Q: A phenylalanine at the end of a target helix marks this site on TtgR, an HTH-type transcriptional regulator from Rhodobacterales.

The target is: MRTRKPASVRKAEITHAALELSFEVGPDRVTTAMIAELLGLTQPAIYKHFPNKNDIWNTVTDELCNRIDANIRAAQNQPNPSARLRELMMGQLRLLHDYPALPEIMVMRDPNAGTTALRTRILTSTGGLRKAIQSAMGEAQTMGHIRCDLDVEDCTNLIVSVVQGAALRLLRFREPEALLVTGERLLDLQLSLLTEQGEIK

The starting minibinder, 85 residues long, is: MSAYVRAQHRQIDAMFDQDDPREEAAFDRYFRAIRRAAGYSDDDDGGRSRSYRRERRRARREYKRMTRNAALRYVAAWFGEEYDP

Computed backbone of the complex, before any changes:
Amino acid sequence: MRTRKPASVRKAEITHAALELSFEVGPDRVTTAMIAELLGLTQPAIYKHFPNKNDIWNTVTDELCNRIDANIRAAQNQPNPSARLRELMMGQLRLLHDYPALPEIMVMRDPNAGTTALRTRILTSTGGLRKAIQSAMGEAQTMGHIRCDLDVEDCTNLIVSVVQGAALRLLRFREPEALLVTGERLLDLQLSLLTEQGEIK
Amino acid sequence: MSAYVRAQHRQIDAMFDQDDPREEAAFDRYFRAIRRAAGYSDDDDGGRSRSYRRERRRARREYKRMTRNAALRYVAAWFGEEYDP
Repeated sequence: MRTRKPASVRKAEITHAALELSFEVGPDRVTTAMIAELLGLTQPAIYKHFPNKNDIWNTVTDELCNRIDANIRAAQNQPNPSARLRELMMGQLRLLHDYPALPEIMVMRDPNAGTTALRTRILTSTGGLRKAIQSAMGEAQTMGHIRCDLDVEDCTNLIVSVVQGAALRLLRFREPEALLVTGERLLDLQLSLLTEQGEIK
Repeated sequence: MSAYVRAQHRQIDAMFDQDDPREEAAFDRYFRAIRRAAGYSDDDDGGRSRSYRRERRRARREYKRMTRNAALRYVAAWFGEEYDP
């Protein structure tokens, strides 16, 4: 009765504990002993699910990348490119809010693991997100929702800066509580500044 | 690295050189957490020992390096680039 957790549930508890600890002490200082203590488990119980610490980090990173990719796919169901752009940006802001260690995890280095494959996974997901944002920006401009005199790449860099700024503030101040409210406000301000209001003829 | 990412990195470096009370508060939480993980309890002598102050200064340098490097790498990753310190 008390020992009946499925392995998938236990694995999720371990990866989420690693994420929480990563935000508190930085990922390099997180140990399996710390994870076990947080969860009320023994270290052998951790190793039953993850043979080494690198397996934990590979799983955490893959989960975060899968969530980025899922946000991209979900936004593709939005035919209005301005609304799709907003959904892509809010999806990433929500990931930063829900997983505040994300900036540190996504840039971890492991000298002993297949870091090239993991880096490729990370760069594919983040590059895919940037490309989806730029595509939505360009479509919005073609439809007249974004000022036609602006360079699409410049607009993309400006809008991406809202998420980057949120991540930088999170790294410096470690205050995730206001991230969504502030990020949404800044995002909507940026979107409104790219719009031609009262000039469409 | 592209000129755009290099410019962003210069701005980040300038930002991390500025003192900010919120960053100090974040460091204080970080330092308490690493001490708890190492098995230390709160120091009622106000953390005034020479050993405590030395540890805090070292932890502060590590914290600054860690957060700055994460910021530089995160921004570079958005452009398909890598930052190696």

How do they meet?

A: Binder helices 1 and 2 gather around that residue, Phe173, and its neighbour Arg172, while helix 3 sets Trp78 into a largely hydrophobic patch. All structures and binding effects here are computed predictions, not measurements.

Q: Tell me if I12P compromises binding.

A: Yes, predicted binding is severely compromised. Binder Ile12, in helix 1, rests against target Leu168, whereas proline finds no lasting partner. Other contacts with target Asn157 and Arg172 also go, suggesting that proline distorts the helix. The starting design remains the baseline.

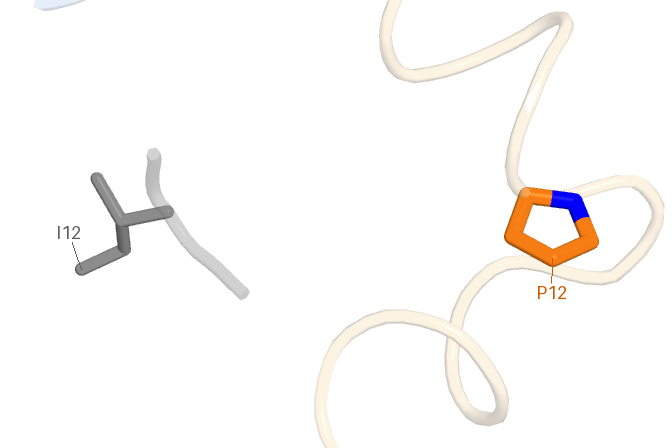
I12P, with the old side chain gray and the new one orange; target residues, blue in close-ups, are too distant to be drawn here. These views use one predicted model apiece and draw its polar contacts as dashes; the text follows the consensus of the predictions, so the two can differ.

Q: Weaker or stronger: the binder with M66R?

A: Stronger in the prediction, so it becomes the baseline. Binder Met66, in helix 3, lies against target Gly26; arginine only grazes Val25, Gly26, Asp28 and Glu104. Its positive charge may suit those acidic side chains, though such light contacts do not fully explain the gain.

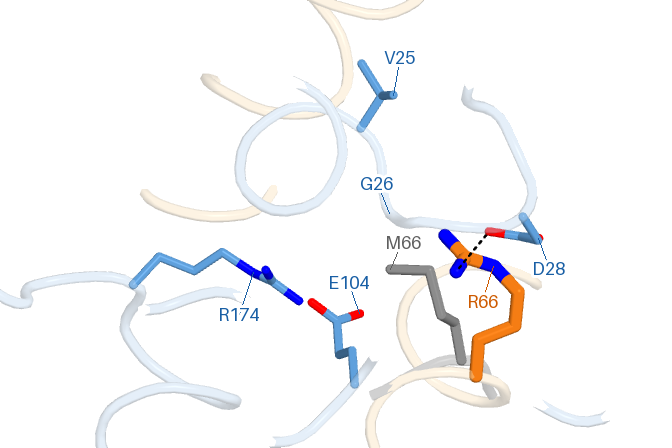
M66R with target Val25, Gly26, Asp28, Glu104 and Arg174.

Q: Say what A26F does to the interaction with the target.

A: It loosens the modelled interaction and is dropped. Binder Ala26, in helix 2, fits against target Phe173 and Arg174. Phenylalanine keeps Arg174 and reaches target Phe23, but Phe173 loses its packing with binder positions 23 and 26 and its hydrogen bond from binder Arg29. Despite new contacts elsewhere, the ring seems too bulky here.

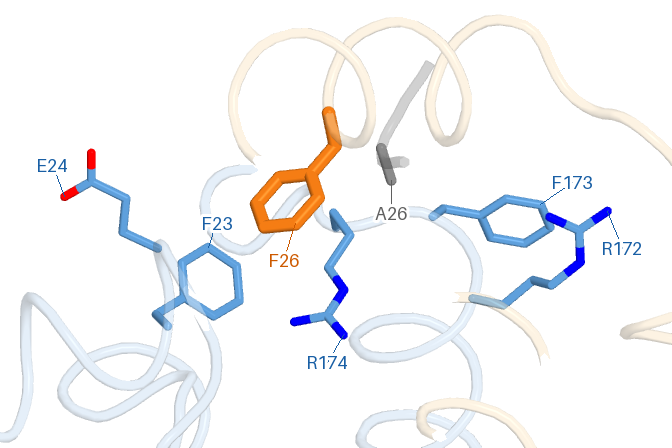
A26F with target Phe23, Phe173 and Arg174.

Q: Is R29K deleterious to binding of the target?

A: No, it is predicted to be neutral, and the baseline stands. Binder Arg29, in helix 2, hydrogen-bonds to the backbone of target Phe173, while lysine makes no persistent contact. That bond alone apparently adds little.

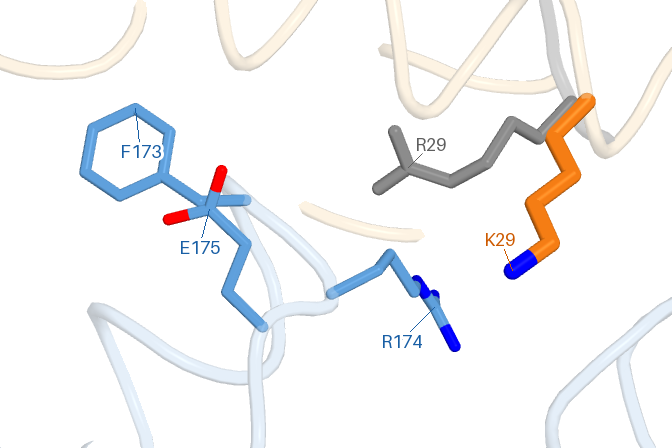
R29K with target Phe173, Arg174 and Glu175.

Q: Tell me if A70S compromises binding.

A: No, computed binding is intact, though alanine stays. Binder Ala70, in helix 3, sits against target Leu171; serine brushes Glu104, Val107 and Leu171, and binder Trp78 loses touch with target Gln92. A small polar group seems tolerated.

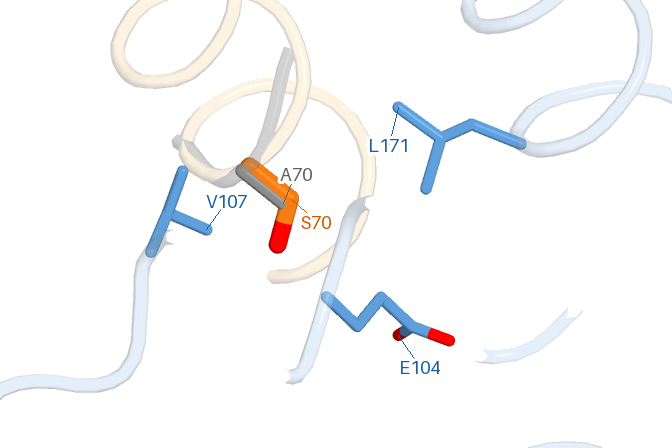
A70S with target Glu104, Val107 and Leu171.

Q: Weaker or stronger: the binder with A70V?

A: Neither, as modelled, so the baseline is unchanged. Valine extends the packing from target Leu171 to Glu104 and Val107. Meanwhile, binder Met15 loses its backbone hydrogen bond to target Arg172, and binder Tyr30 its packing against target Arg29, so gains and losses may cancel.

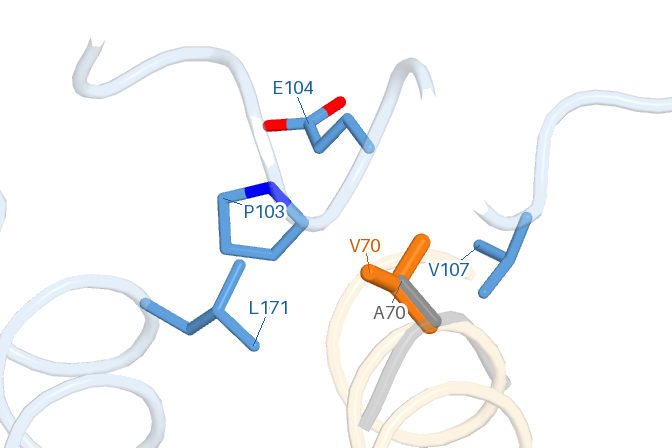
A70V with target Pro103, Glu104, Val107 and Leu171.

Q: Say what E82S does to the interaction.

A: Nothing notable; the predicted interaction holds, and glutamate stays. Binder Glu82, in the tail after helix 3, forms a salt bridge with target Arg119, which serine gives up without replacement. An ion pair on a loop may be worth little because water competes for both charges.

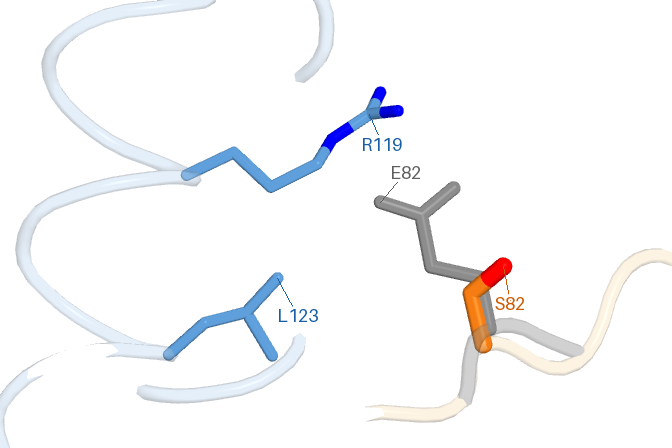
E82S with target Arg119 and Leu123.

Q: Is Y30L deleterious to binding?

A: No, it is computed to be neutral and is not carried forward. Binder Tyr30, in helix 2, leans on target Val25 and Arg29 and hydrogen-bonds to the latter. Leucine keeps only Val25, suggesting that this hydrophobic contact suffices.

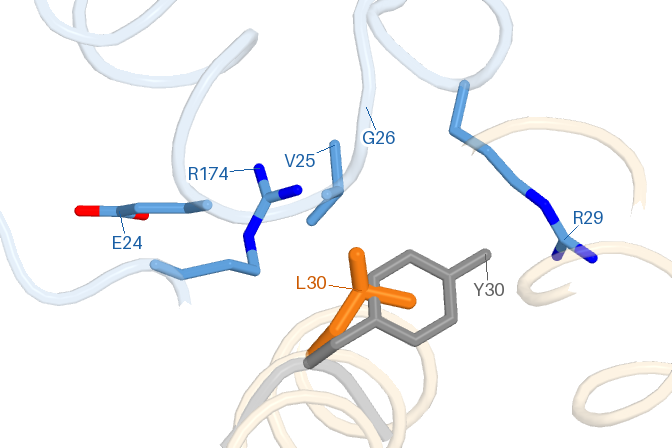
Y30L with target Val25, Arg29 and nearby residues.

Q: Tell me if A37Q compromises binding.

A: No, binding is expected to stay intact, and the baseline keeps alanine. Either side chain at this helix 2 position touches target Met34, so glutamine's extra length and amide appear to add nothing.

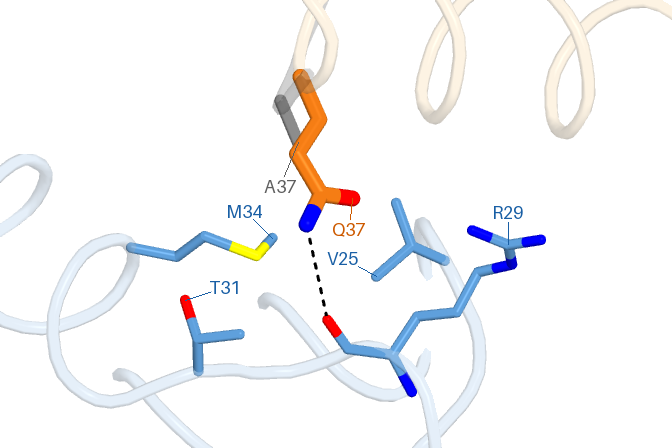
A37Q with target Val25, Arg29, Thr31 and Met34.

Q: Weaker or stronger: the binder with R22K?

A: Neither, by prediction, so arginine stays. Like binder Arg22 in helix 2, lysine lies against target Phe173. It adds a salt bridge to target Glu175, but binder Tyr30 stops packing against target Arg29, perhaps offsetting any benefit.

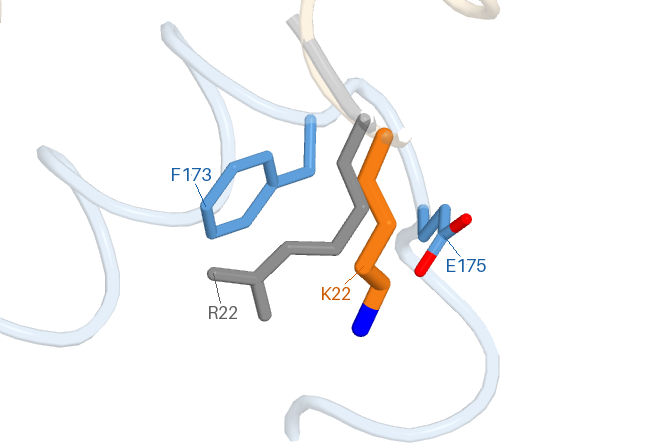
R22K with target Phe173 and Glu175.

Q: Say what M15W does to the interaction.

A: It tightens the predicted interaction and joins M66R in the baseline. Binder Met15, in helix 1, touches target Arg172 and makes a backbone hydrogen bond to it. Tryptophan preserves both and spreads onto target Leu168, Arg169 and Phe173. Elsewhere, binder Val75 gains target Leu168, while binder Trp78 loses target Gln92. The broad indole ring probably helps by covering both nonpolar side chains and arginines.

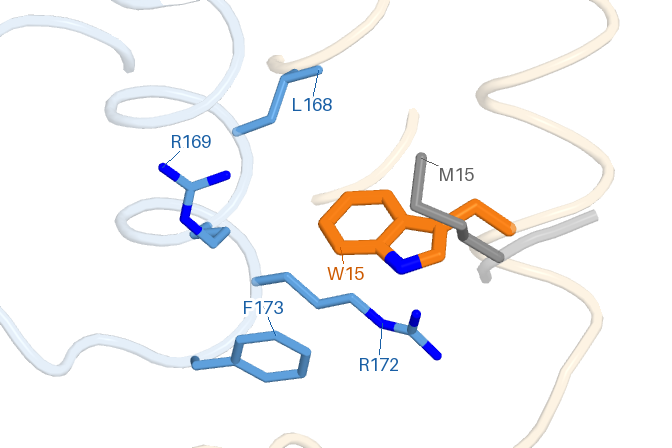
M15W with target Leu168, Arg169, Arg172 and Phe173.

Q: Is F79H deleterious to binding?

A: No, it is neutral in the prediction and is not adopted. Binder Phe79, in helix 3, rests on target Arg130 and Asn157; histidine only skims these and Gln164. Close packing here seems dispensable.

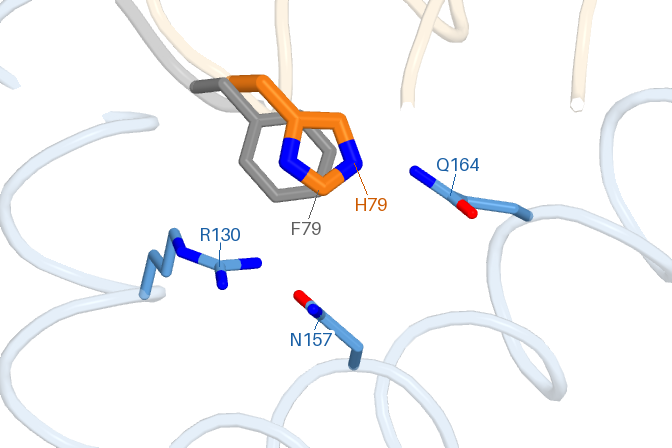
F79H with target Arg130, Asn157 and Gln164.

Q: Tell me if A70G compromises binding.

A: No, modelled binding is intact, and alanine again stays. Glycine trades the packing against target Leu171 for faint contact with it and Val107. Binder Thr67 now meets target Arg172, while binder Arg73 hydrogen-bonds to the Val107 backbone but nears the like-charged target Arg119. As with serine and valine, the choice of small residue seems unimportant.

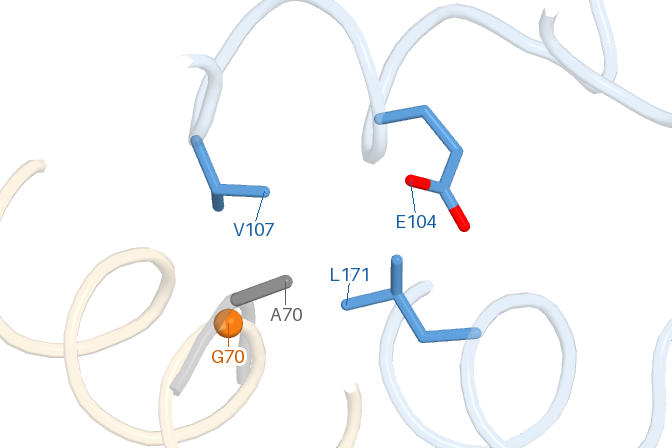
A70G with target Glu104, Val107 and Leu171.

Q: Weaker or stronger: the binder with E23W?

A: Weaker, as predicted, so it is dropped. Binder Glu23, in helix 2, lies against target Arg172 and Phe173 and forms a salt bridge with the arginine. Tryptophan still touches both but cannot pair with the charge, which probably explains the loss.

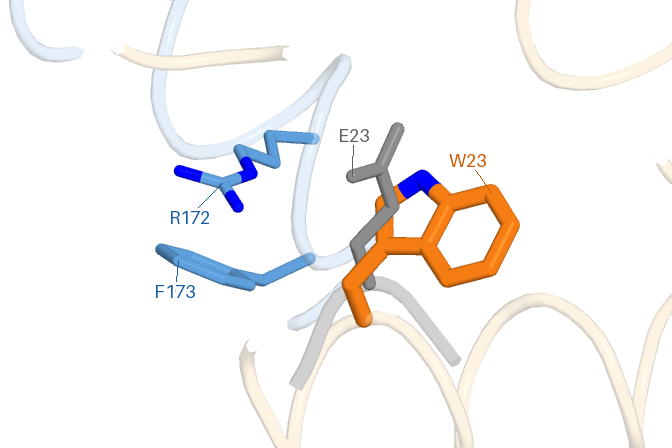
E23W with target Arg172 and Phe173.

Q: Say what E23N does to the interaction.

A: It loosens the computed interaction, so Glu23 stays. Asparagine keeps target Phe173 but loses Arg172 altogether. Binder helix 1 also sheds contacts with target Asn157, Gln164 and Leu168, although binder Arg66 gains some with target Ser22, Phe23 and Gly26. Both uncharged replacements, large and small, point to the value of the salt bridge.

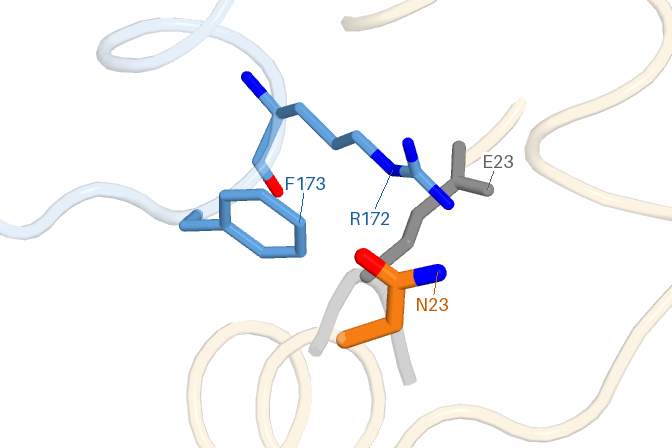
E23N with target Arg172 and Phe173.

Q: Which design comes out best overall?

A: The variant M66R+M15W, which is predicted to bind better than the start and has a confidently modelled interface. In that complex, binder Arg66 forms a salt bridge with target Glu104, though it also sits near the like-charged target Arg174.

Its sequence is: MSAYVRAQHRQIDAWFDQDDPREEAAFDRYFRAIRRAAGYSDDDDGGRSRSYRRERRRARREYKRRTRNAALRYVAAWFGEEYDP

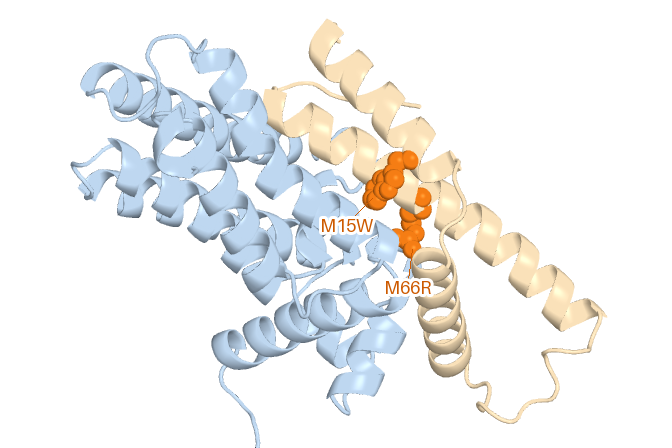
The final complex, with the target pale blue, the binder pale orange and the M66R+M15W side chains as orange spheres.

Q: What does this target want from a binder?

A: The predictions favor close coverage of the target helix from Leu168 to Phe173. On the binder, that means a broad aromatic at position 15, glutamate at 23 to pair with target Arg172, a small residue at 26 and a helix-friendly hydrophobic one at 12. They also favor arginine at 66, near target Glu104. Binder Trp78 looks like a hydrophobic anchor, but no variant tests it.

Binder positions 22, 29, 30, 37, 70, 79 and 82 tolerate the substitutions tried, so a contact gained or lost need not change predicted binding. The predictions argue against proline at 12, a bulky ring at 26 and removing the negative charge at 23.